# Designing a nanobody against a Se/S carrier-like domain

The surface this nanobody covers joins a small β-sheet to a neighboring helical stretch. The strands offer mostly hydrophobic side chains bordered by charged ones, while the helical part presents glutamines, prolines and a tryptophan. The target is a putative Se/S carrier protein-like domain-containing protein from Bacillota.

Target sequence: MRAKRPYIVLSFRTTVEAMAWEKHCEAERIPGRLIPLPRELSAGCGLAWRMPPEDWQLWQSRIDPAAYDAAAVVEQ

Starting nanobody: DVQLVESGGGLVQAGGSLRLSCAASGFTFSSAYDYWGRQAPGKGREWVSGINTDSGSTAYASSVKGRFTISRDNAKNTLYLQMNNLKPEDTALYYCAKIPAGLKLITYWGQGTQVTVSS

In silico complex, binder last:
């Protein structure tokens, strides 16, 4: 009875970028967490940031697009 | 340019039904994902239901599954939410959102339509 739901998933060029992003989110209280890179994304490092789309909606204008490599909607 | 306008909200007694519409205009690129969210007084935003525009597959929050049905009319560029067996806890401002295809996924959303369910 578990339905998958959409998430916004951000990928990064390097593990250093992913870890810096996590620290930034913790400091700014941006929702989400690091996950292993989902198979739906092909990216430079094996870490990604996952957050609900309703949180992405709220935060996207404050997220620097240079801080991540690519973004996708992934159902999990 | 891009505008999403919700309609169909209102006051309804518990057990009743409403159908919400979301008319999109000014939208010139494909959407990757369309969804309905809601925000009850004093609560954060909650994802309610979504539709993947590639596969057409739908998903629902557990609190609404079996009662709500999302659908889309691509010719009219309109997203719908059929809400049946409404409960007082469904009372919220309901808004639609569109996530365009692309690397940066800029989300667009409407101002919302109020749904109030009385007991």
């Amino acid at each position: 009875m578990r339905a998958k739901r959409p998430y916004i998933v951000l990928s990064f060029r390097t593990t250093v970028e992913a870890m810096a992003w996590e620290k930034h989110c913790e400091a700014e209280r941006i929702p989400g967490r690091l996950i292993p890179l989902p198979r739906e994304l092909s990216a430079g490092c094996g870490l990604a940031w996952r957050m609900p789309p309703e949180d992405w909606q709220l935060w996207q204008s404050r997220i620097d697009p240079a801080a991540y490599d690519a973004a996708a909607v992934v159902e999990q | 340019d891009v505008q999403l306008v919700e309609s169909g909200g209102g006051l309804v007694q518990a057990g009743g039904s409403l159908r919400l519409s979301c008319a999109a205009s000014g939208f010139t690129f494909s959407s990757a994902y369309d969804y309905w969210g809601r925000q009850a007084p004093g609560k954060g935003r909650e994802w309610v239901s979504g539709i993947n525009t590639d596969s057409g597959s739908t998903a629902y929050a557990s609190s609404v599954k079996g009662r709500f049905t999302i659908s889309r009319d691509n010719a009219k560029n309109t997203l719908y939410l059929q809400m049946n067996n409404l409960k007082p806890e469904d009372t919220a401002l309901y808004y639609c959102a569109k996530i365009p295809a692309g690397l940066k996924l800029i989300t667009y959303w409407g101002q919302g339509t109020q749904v109030t369910v009385s007991s």

Every structure and every effect on binding described here comes from computation, not from measurement. Each trial mutates the template, meaning the best design so far. Numbering is sequential along each chain and follows no antibody scheme. Target residues are always marked as such, and all others belong to the binder.

## The CDR3 edge and the CDR1 contact with the helix

What does K104→R do in CDR3? Predicted affinity is about the same, and the template stays. K104 lies against target P65 and Y68 and hydrogen-bonds to the proline's backbone, whereas arginine only grazes that proline. L103 also loses its backbone hydrogen bond with target A71, while framework R45 gains a contact with target L58, which may partly compensate.

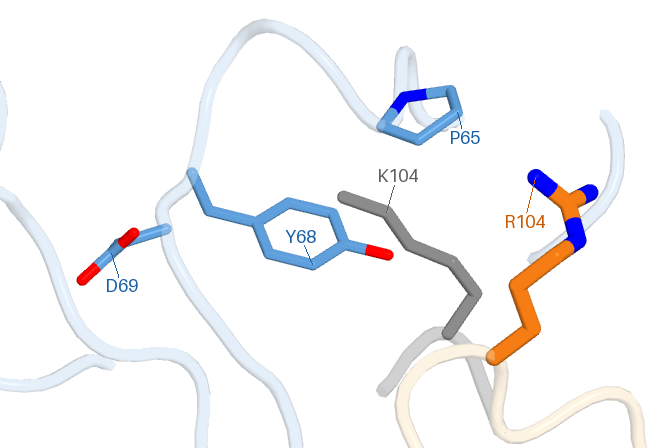
K104→R is shown with target P65, Y68 and D69, with the old side chain in gray, the new one in orange and target residues in blue. The close-ups each come from a single predicted structure, whose polar contacts are dashed; the text goes by what most predictions agree on, which may be fewer bonds.

How does Y35→V fare in CDR1? It comes out far behind in the prediction. Y35 rests on target P53 and hydrogen-bonds to both that residue's backbone and target Q57. With valine, the binder cannot be placed reliably, plausibly because a short, nonpolar branch has neither the ring's reach nor its hydroxyl.

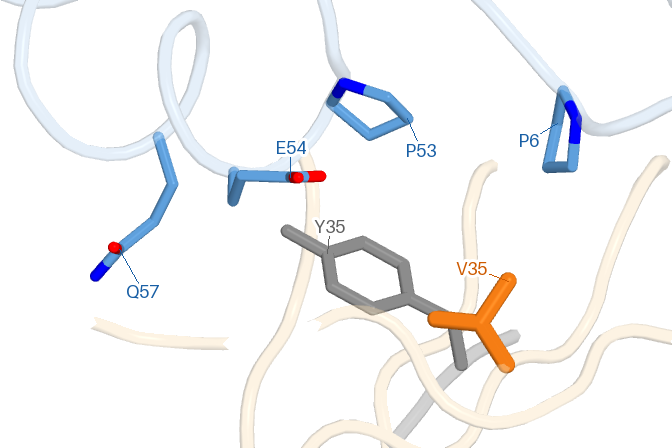
Y35→V is shown with target P6, P53, E54 and Q57.

What follows from L103→R in CDR3? This mutation is expected to enhance affinity, and it enters the template. Leucine's contact is a backbone hydrogen bond with target A71. Arginine forms a salt bridge with target D69, hydrogen-bonds to its backbone and lies along target A70. R45 also meets target L58, but it does so with K104→R to no net benefit, so the charge pairing is the likelier cause.

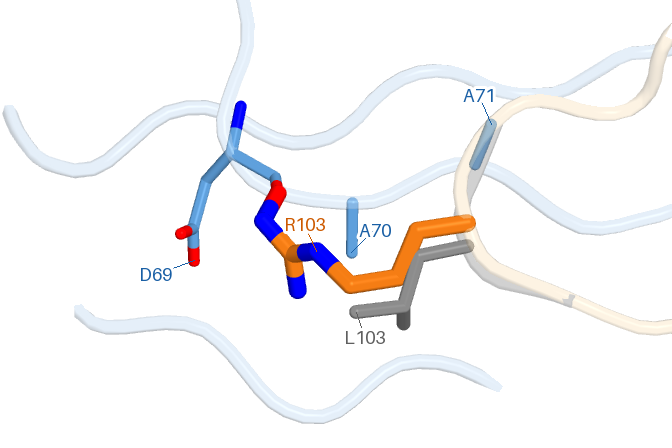
L103→R is shown with target D69, A70 and A71.

## The CDR2 rim and the central contacts

Does N52→E in CDR2 change the picture? It is expected to reduce affinity sharply. N52 sits just within reach of target E75, and the glutamate variant yields no dependable model of the complex. Repulsion between neighboring carboxylates is a reasonable explanation.

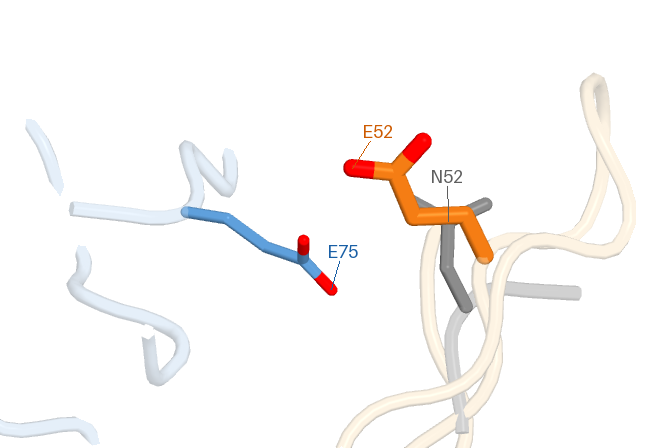
N52→E is shown with target E75.

What about S57→N in the same loop? The prediction is essentially level, so serine stays. S57 only brushes target E75, and asparagine makes no lasting contact, so little seems to be at stake in this polar exchange.

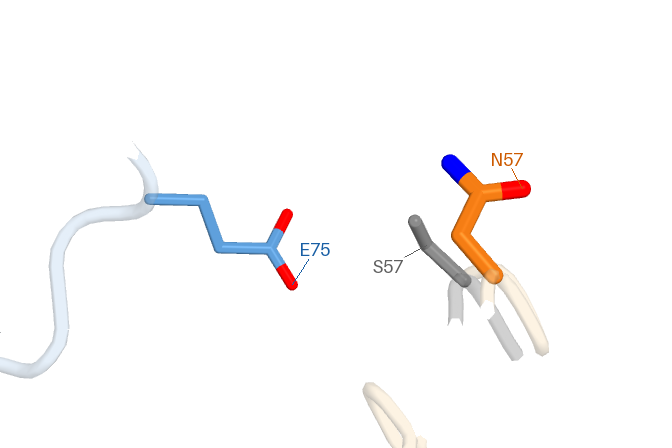
S57→N is shown with target E75.

How does Y33→L + Y35→R + T107→Y turn out? The combination falls far behind in the prediction. In the template, Y33 covers target P6, V73 and E75, Y35 engages target P53 and Q57, and CDR3's T107 touches target Q57 and hydrogen-bonds to target Q60. The variant has no trustworthy placement. Losing both CDR1 rings may matter, but the trial cannot separate the mutations.

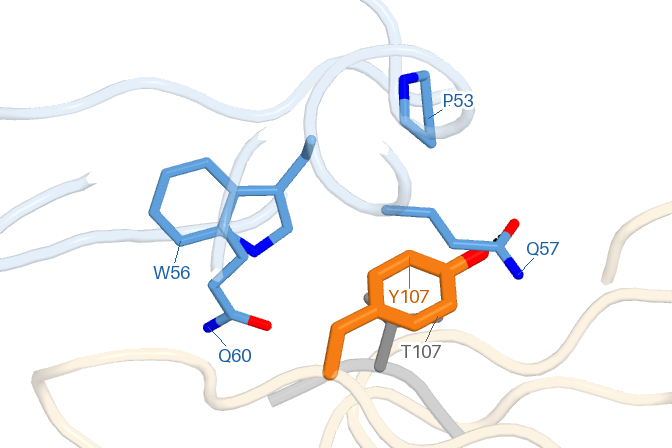
T107→Y is shown with target P53, W56, Q57 and Q60.

Back in CDR2, what does S57→V do? Predicted affinity drops. Valine gives up serine's faint contact with target E75, while N52 gains a hydrogen bond to that residue. These contacts do not explain the drop, although the tolerance for asparagine suggests that the position prefers a polar side chain.

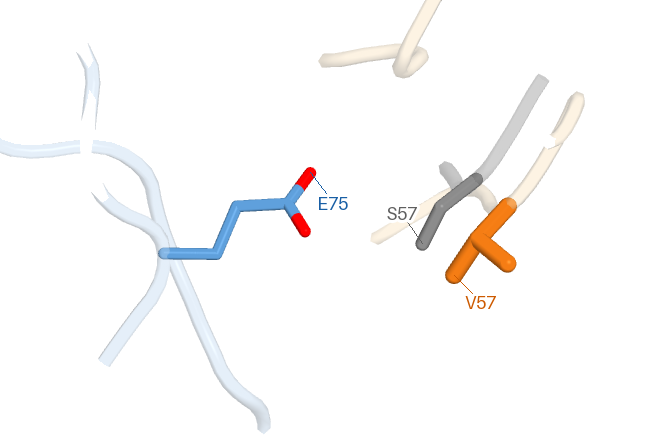
S57→V is shown with target E75.

## CDR3 and the loops along the target's strand

What happens with P100→A + K104→H + T107→S, all in CDR3? The design comes out far ahead in the prediction and becomes the template, retaining R103. Where lysine touches only target P65 in the preceding template, histidine fits against target P65 and Y68 and hydrogen-bonds to the tyrosine. Serine keeps threonine's hydrogen bonds to target Q60 but loses its contact with target Q57, and framework W47 gains a backbone hydrogen bond to target E54. Neither residue at position 100 holds a contact, though removing proline might let the loop relax. No single mutation can be credited from this trial.

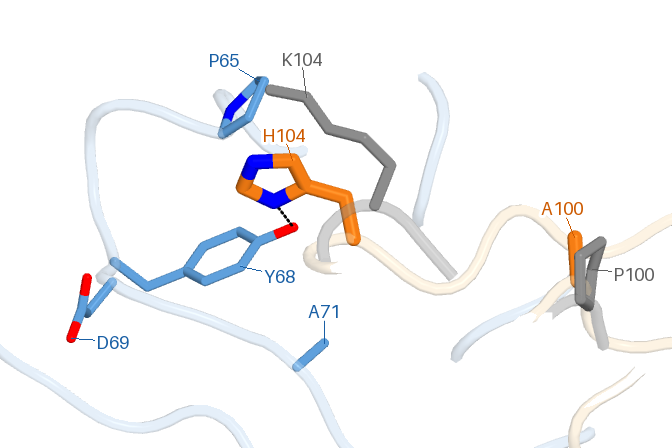
K104→H and P100→A are shown with target P65, Y68, D69 and A71.

Where does Y35→W + I99→F + L105→K lead? A large loss of affinity is predicted. Tryptophan stays on target P53 without tyrosine's hydrogen bonds. L105 normally nestles among target I8, A71, A72 and V73, with its backbone bonded to target W56, but lysine merely skims target Y68 and A71. Phenylalanine at 99 spreads over that hydrophobic patch, where isoleucine touches only target V73. Hydrogen bonds from R103 to target A71 and from H104 to target Y68 also vanish. A charge at so nonpolar a site is one likely cost.

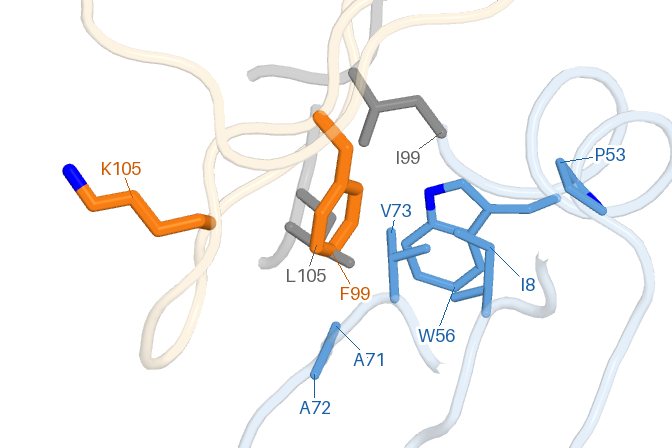
L105→K and I99→F are shown with target I8, P53, W56, A71, A72 and V73.

What is the effect of A32→F + N52→R + I106→Y, one in each CDR? Together they are expected to reduce affinity greatly. Each new residue gains contact: F32 reaches target V73, Y106 leans more fully on target Q60, and R52 trades asparagine's hydrogen bond to target E75 for a salt bridge while bonding to the backbone of target V73. However, R103 loses its hold on target D69 and A70, which may outweigh those additions.

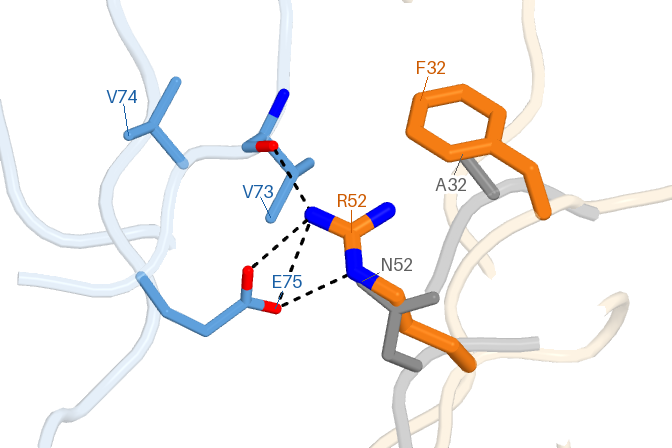
N52→R and A32→F are shown with target V73, V74 and E75.

How does Y33→F + I99→L + H104→F compare with the template? It comes out behind in the prediction. F33 preserves the contacts with target P6 and V73, but L99 sits more loosely on target V73 than isoleucine does. F104 still covers target P65 and Y68 and gains a backbone bond to target Q60, yet lacks histidine's hydrogen bond to the tyrosine. W47's bond to target E54 also goes. The changes at 99 and 104 are plausible causes, though neither is isolated.

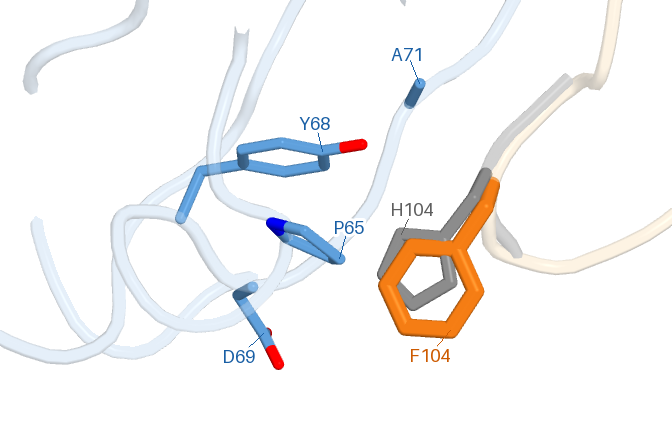
H104→F is shown with target P65, Y68, D69 and A71.

And N52→S + A59→S + G102→E? Computed affinity falls steeply. Serine at 52 loses the hydrogen bond to target E75. Position 59 remains marginal near target K4, as does 102 near target A71, and H104 gains a backbone bond to target Q60. Such modest changes hardly explain the size of the loss, though CDR3 may depend on glycine's flexibility.

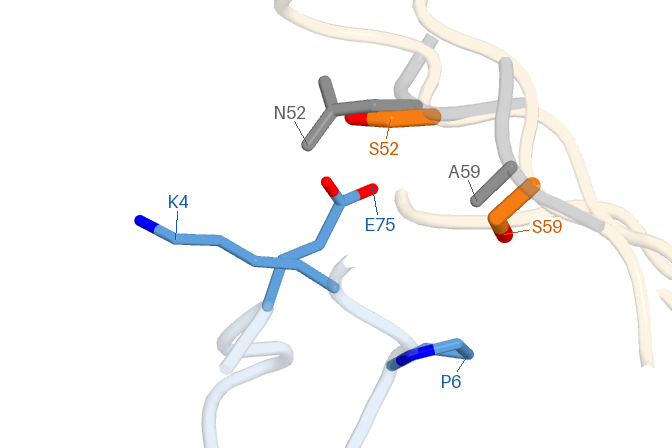
A59→S and N52→S are shown with target K4, P6 and E75.

## The CDR1 tyrosines

What comes of Y33→R + Y35→F + I99→V? The prediction puts it far behind. The template's Y33 and I99 meet at target V73, and Y35 hydrogen-bonds to target P53 and Q57. No reliable complex emerges for the variant, so harm from the added charge, the missing hydroxyl or the shorter side chain can only be inferred.

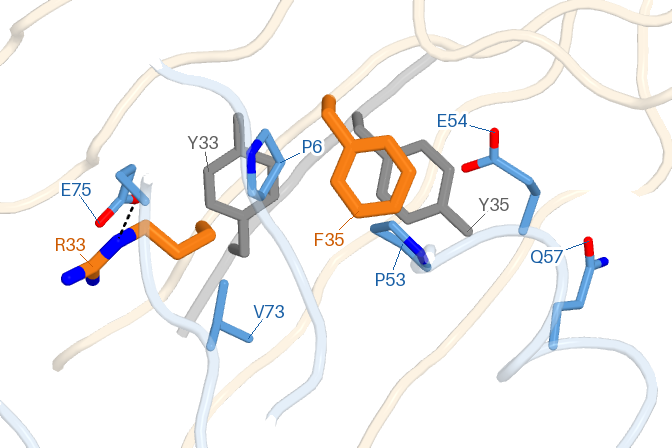
Y33→R and Y35→F are shown with target P6, P53, E54, Q57, V73 and E75.

How does the binder respond to Y33→Q + Y35→W + I106→V? Its modelled affinity is much lower. Glutamine keeps target P6 but lets go of target V73. Tryptophan lies across target P53, E54 and Q57 without tyrosine's hydrogen bonds, and W47 loses its bond to target E54. Position 106 stays at the fringe of target Q60. A larger ring seems a poor substitute for the hydroxyl at 35, though the other mutations may share the blame.

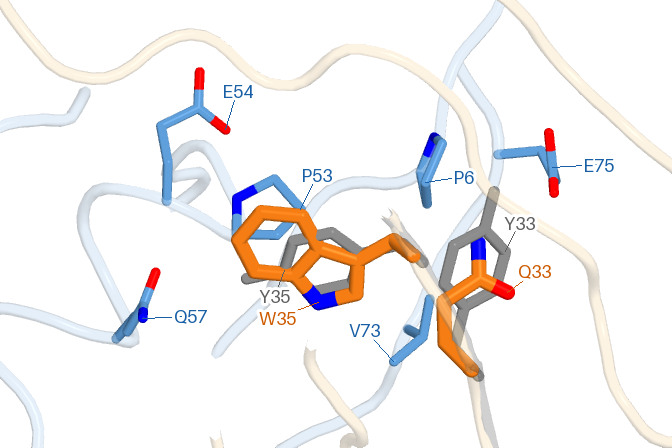
Y35→W and Y33→Q are shown with target P6, P53, E54, Q57, V73 and E75.

## Between the sheet and the helix

What does L105→F do on its own? It is expected to reduce affinity by a wide margin. Phenylalanine keeps leucine's contacts and also presses against target W56. Meanwhile I99 leaves target V73, R103 loses its salt bridge to target D69, and W47 loses its bond to target E54. The ring probably fits only by displacing its neighbors.

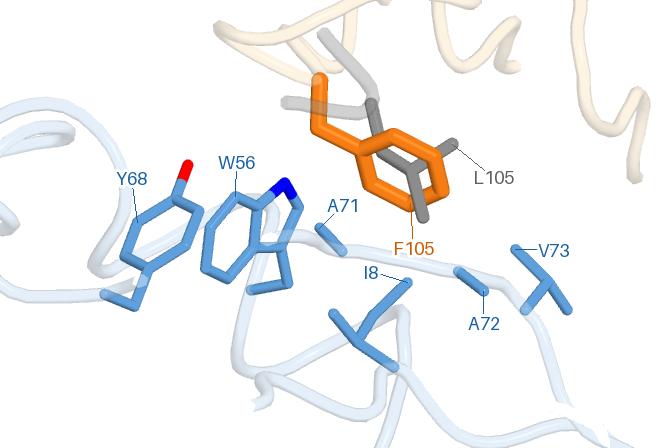
L105→F is shown with target I8, W56, Y68, A71, A72 and V73.

What about A32→F alone, in CDR1? It lands far behind in the prediction. Neither side chain holds a contact with the target here, so the effect appears indirect. L105 gains contact with target W56, but R103 loses its bonds to target D69, and W47 its bond to target E54. The link to target D69 also breaks in the earlier combination containing A32→F, so this mutation could account for that result.

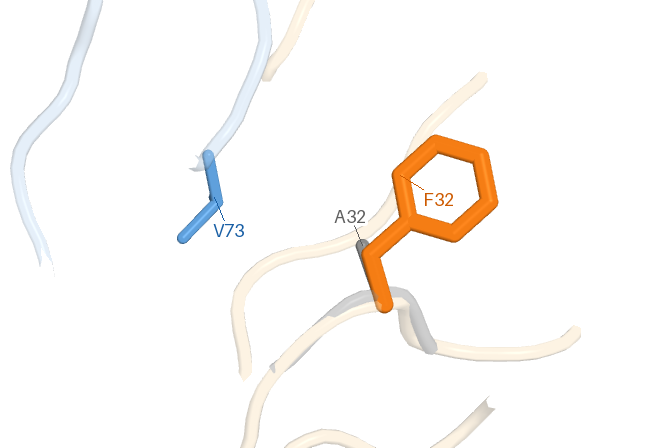
A32→F is shown with target V73.

How does S107→Y play out in CDR3? Predicted affinity declines sharply. Tyrosine abandons serine's hydrogen bonds to target Q60, lies against target P53, W56 and Q57, and bonds to the proline's backbone. Y35 loses its own hydrogen bonds there, suggesting that the tyrosines compete for one site. W47's bond to target E54 also disappears, and new contacts from Y33 to target E75 and L105 to target W56 do not make up the difference.

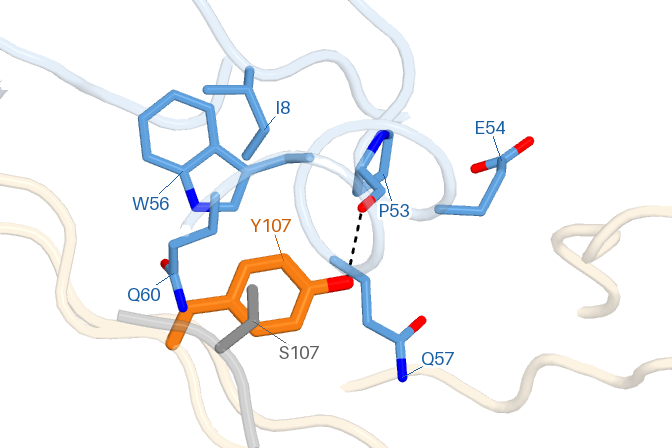
S107→Y is shown with target I8, P53, E54, W56, Q57 and Q60.

What does the reversal S107→T do? It comes out about even in the prediction, and the template keeps serine. Threonine retains the backbone hydrogen bond to target Q60 and trades the side-chain bond for contact with target Q57. W47's bond to target E54 is lost at little apparent cost. The earlier large gain therefore probably owes more to P100→A, K104→H or both than to T107→S.

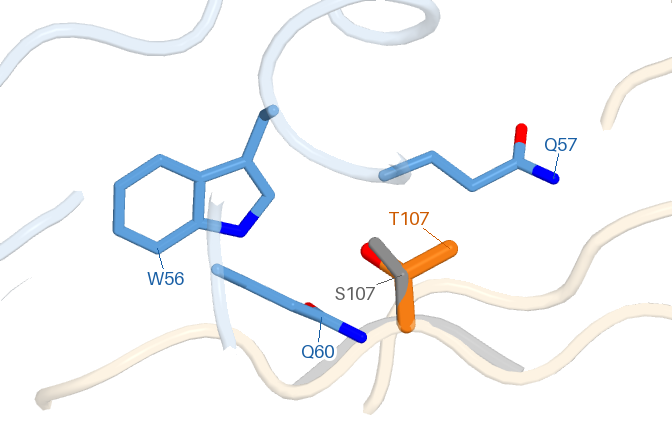
S107→T is shown with target W56, Q57 and Q60.

## The whole interface

The best design carries P100→A + L103→R + K104→H + T107→S. It comes out far ahead of the starting nanobody in the prediction, and its interface is modelled with moderate confidence.

Final sequence: DVQLVESGGGLVQAGGSLRLSCAASGFTFSSAYDYWGRQAPGKGREWVSGINTDSGSTAYASSVKGRFTISRDNAKNTLYLQMNNLKPEDTALYYCAKIAAGRHLISYWGQGTQVTVSS

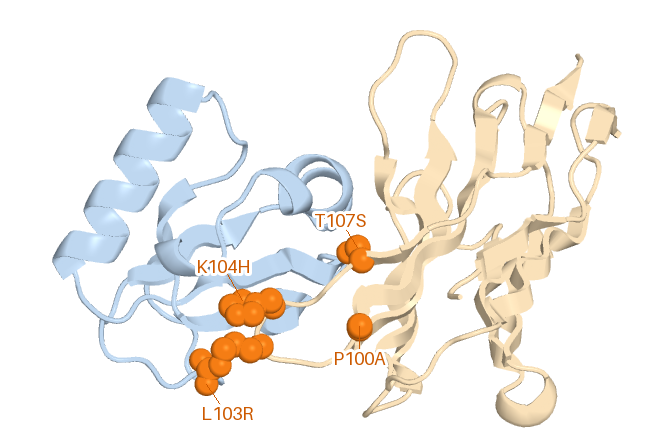
The final complex is shown with the target in pale blue, the binder in pale orange and the side chains that differ from the start as orange spheres.

The predictions favor a CDR3 that spans sheet and helix. Arginine at 103 pairs with target D69, leucine at 105 fits the hydrophobic patch around target I8 and A71, and serine or threonine at 107 bonds to target Q60. Histidine at 104 offers target Y68 both a ring and a hydrogen bond, although its benefit is not separated from that of alanine at 100.

In CDR1, they favor tyrosine at 35, which reaches target P53 and Q57. An aromatic ring at 33 and isoleucine at 99 cover target V73, though both positions are varied only in combinations. Framework R45, W47, Y95 and W109 complete the surface, and small, neutral polar residues suit 52 and 57 near target E75.

The predictions disfavor an acid at 52, valine at 35 or 57, and bulky rings at 32, 105 or 107. On this surface, they favor side chains that fit while leaving their neighbors' contacts intact.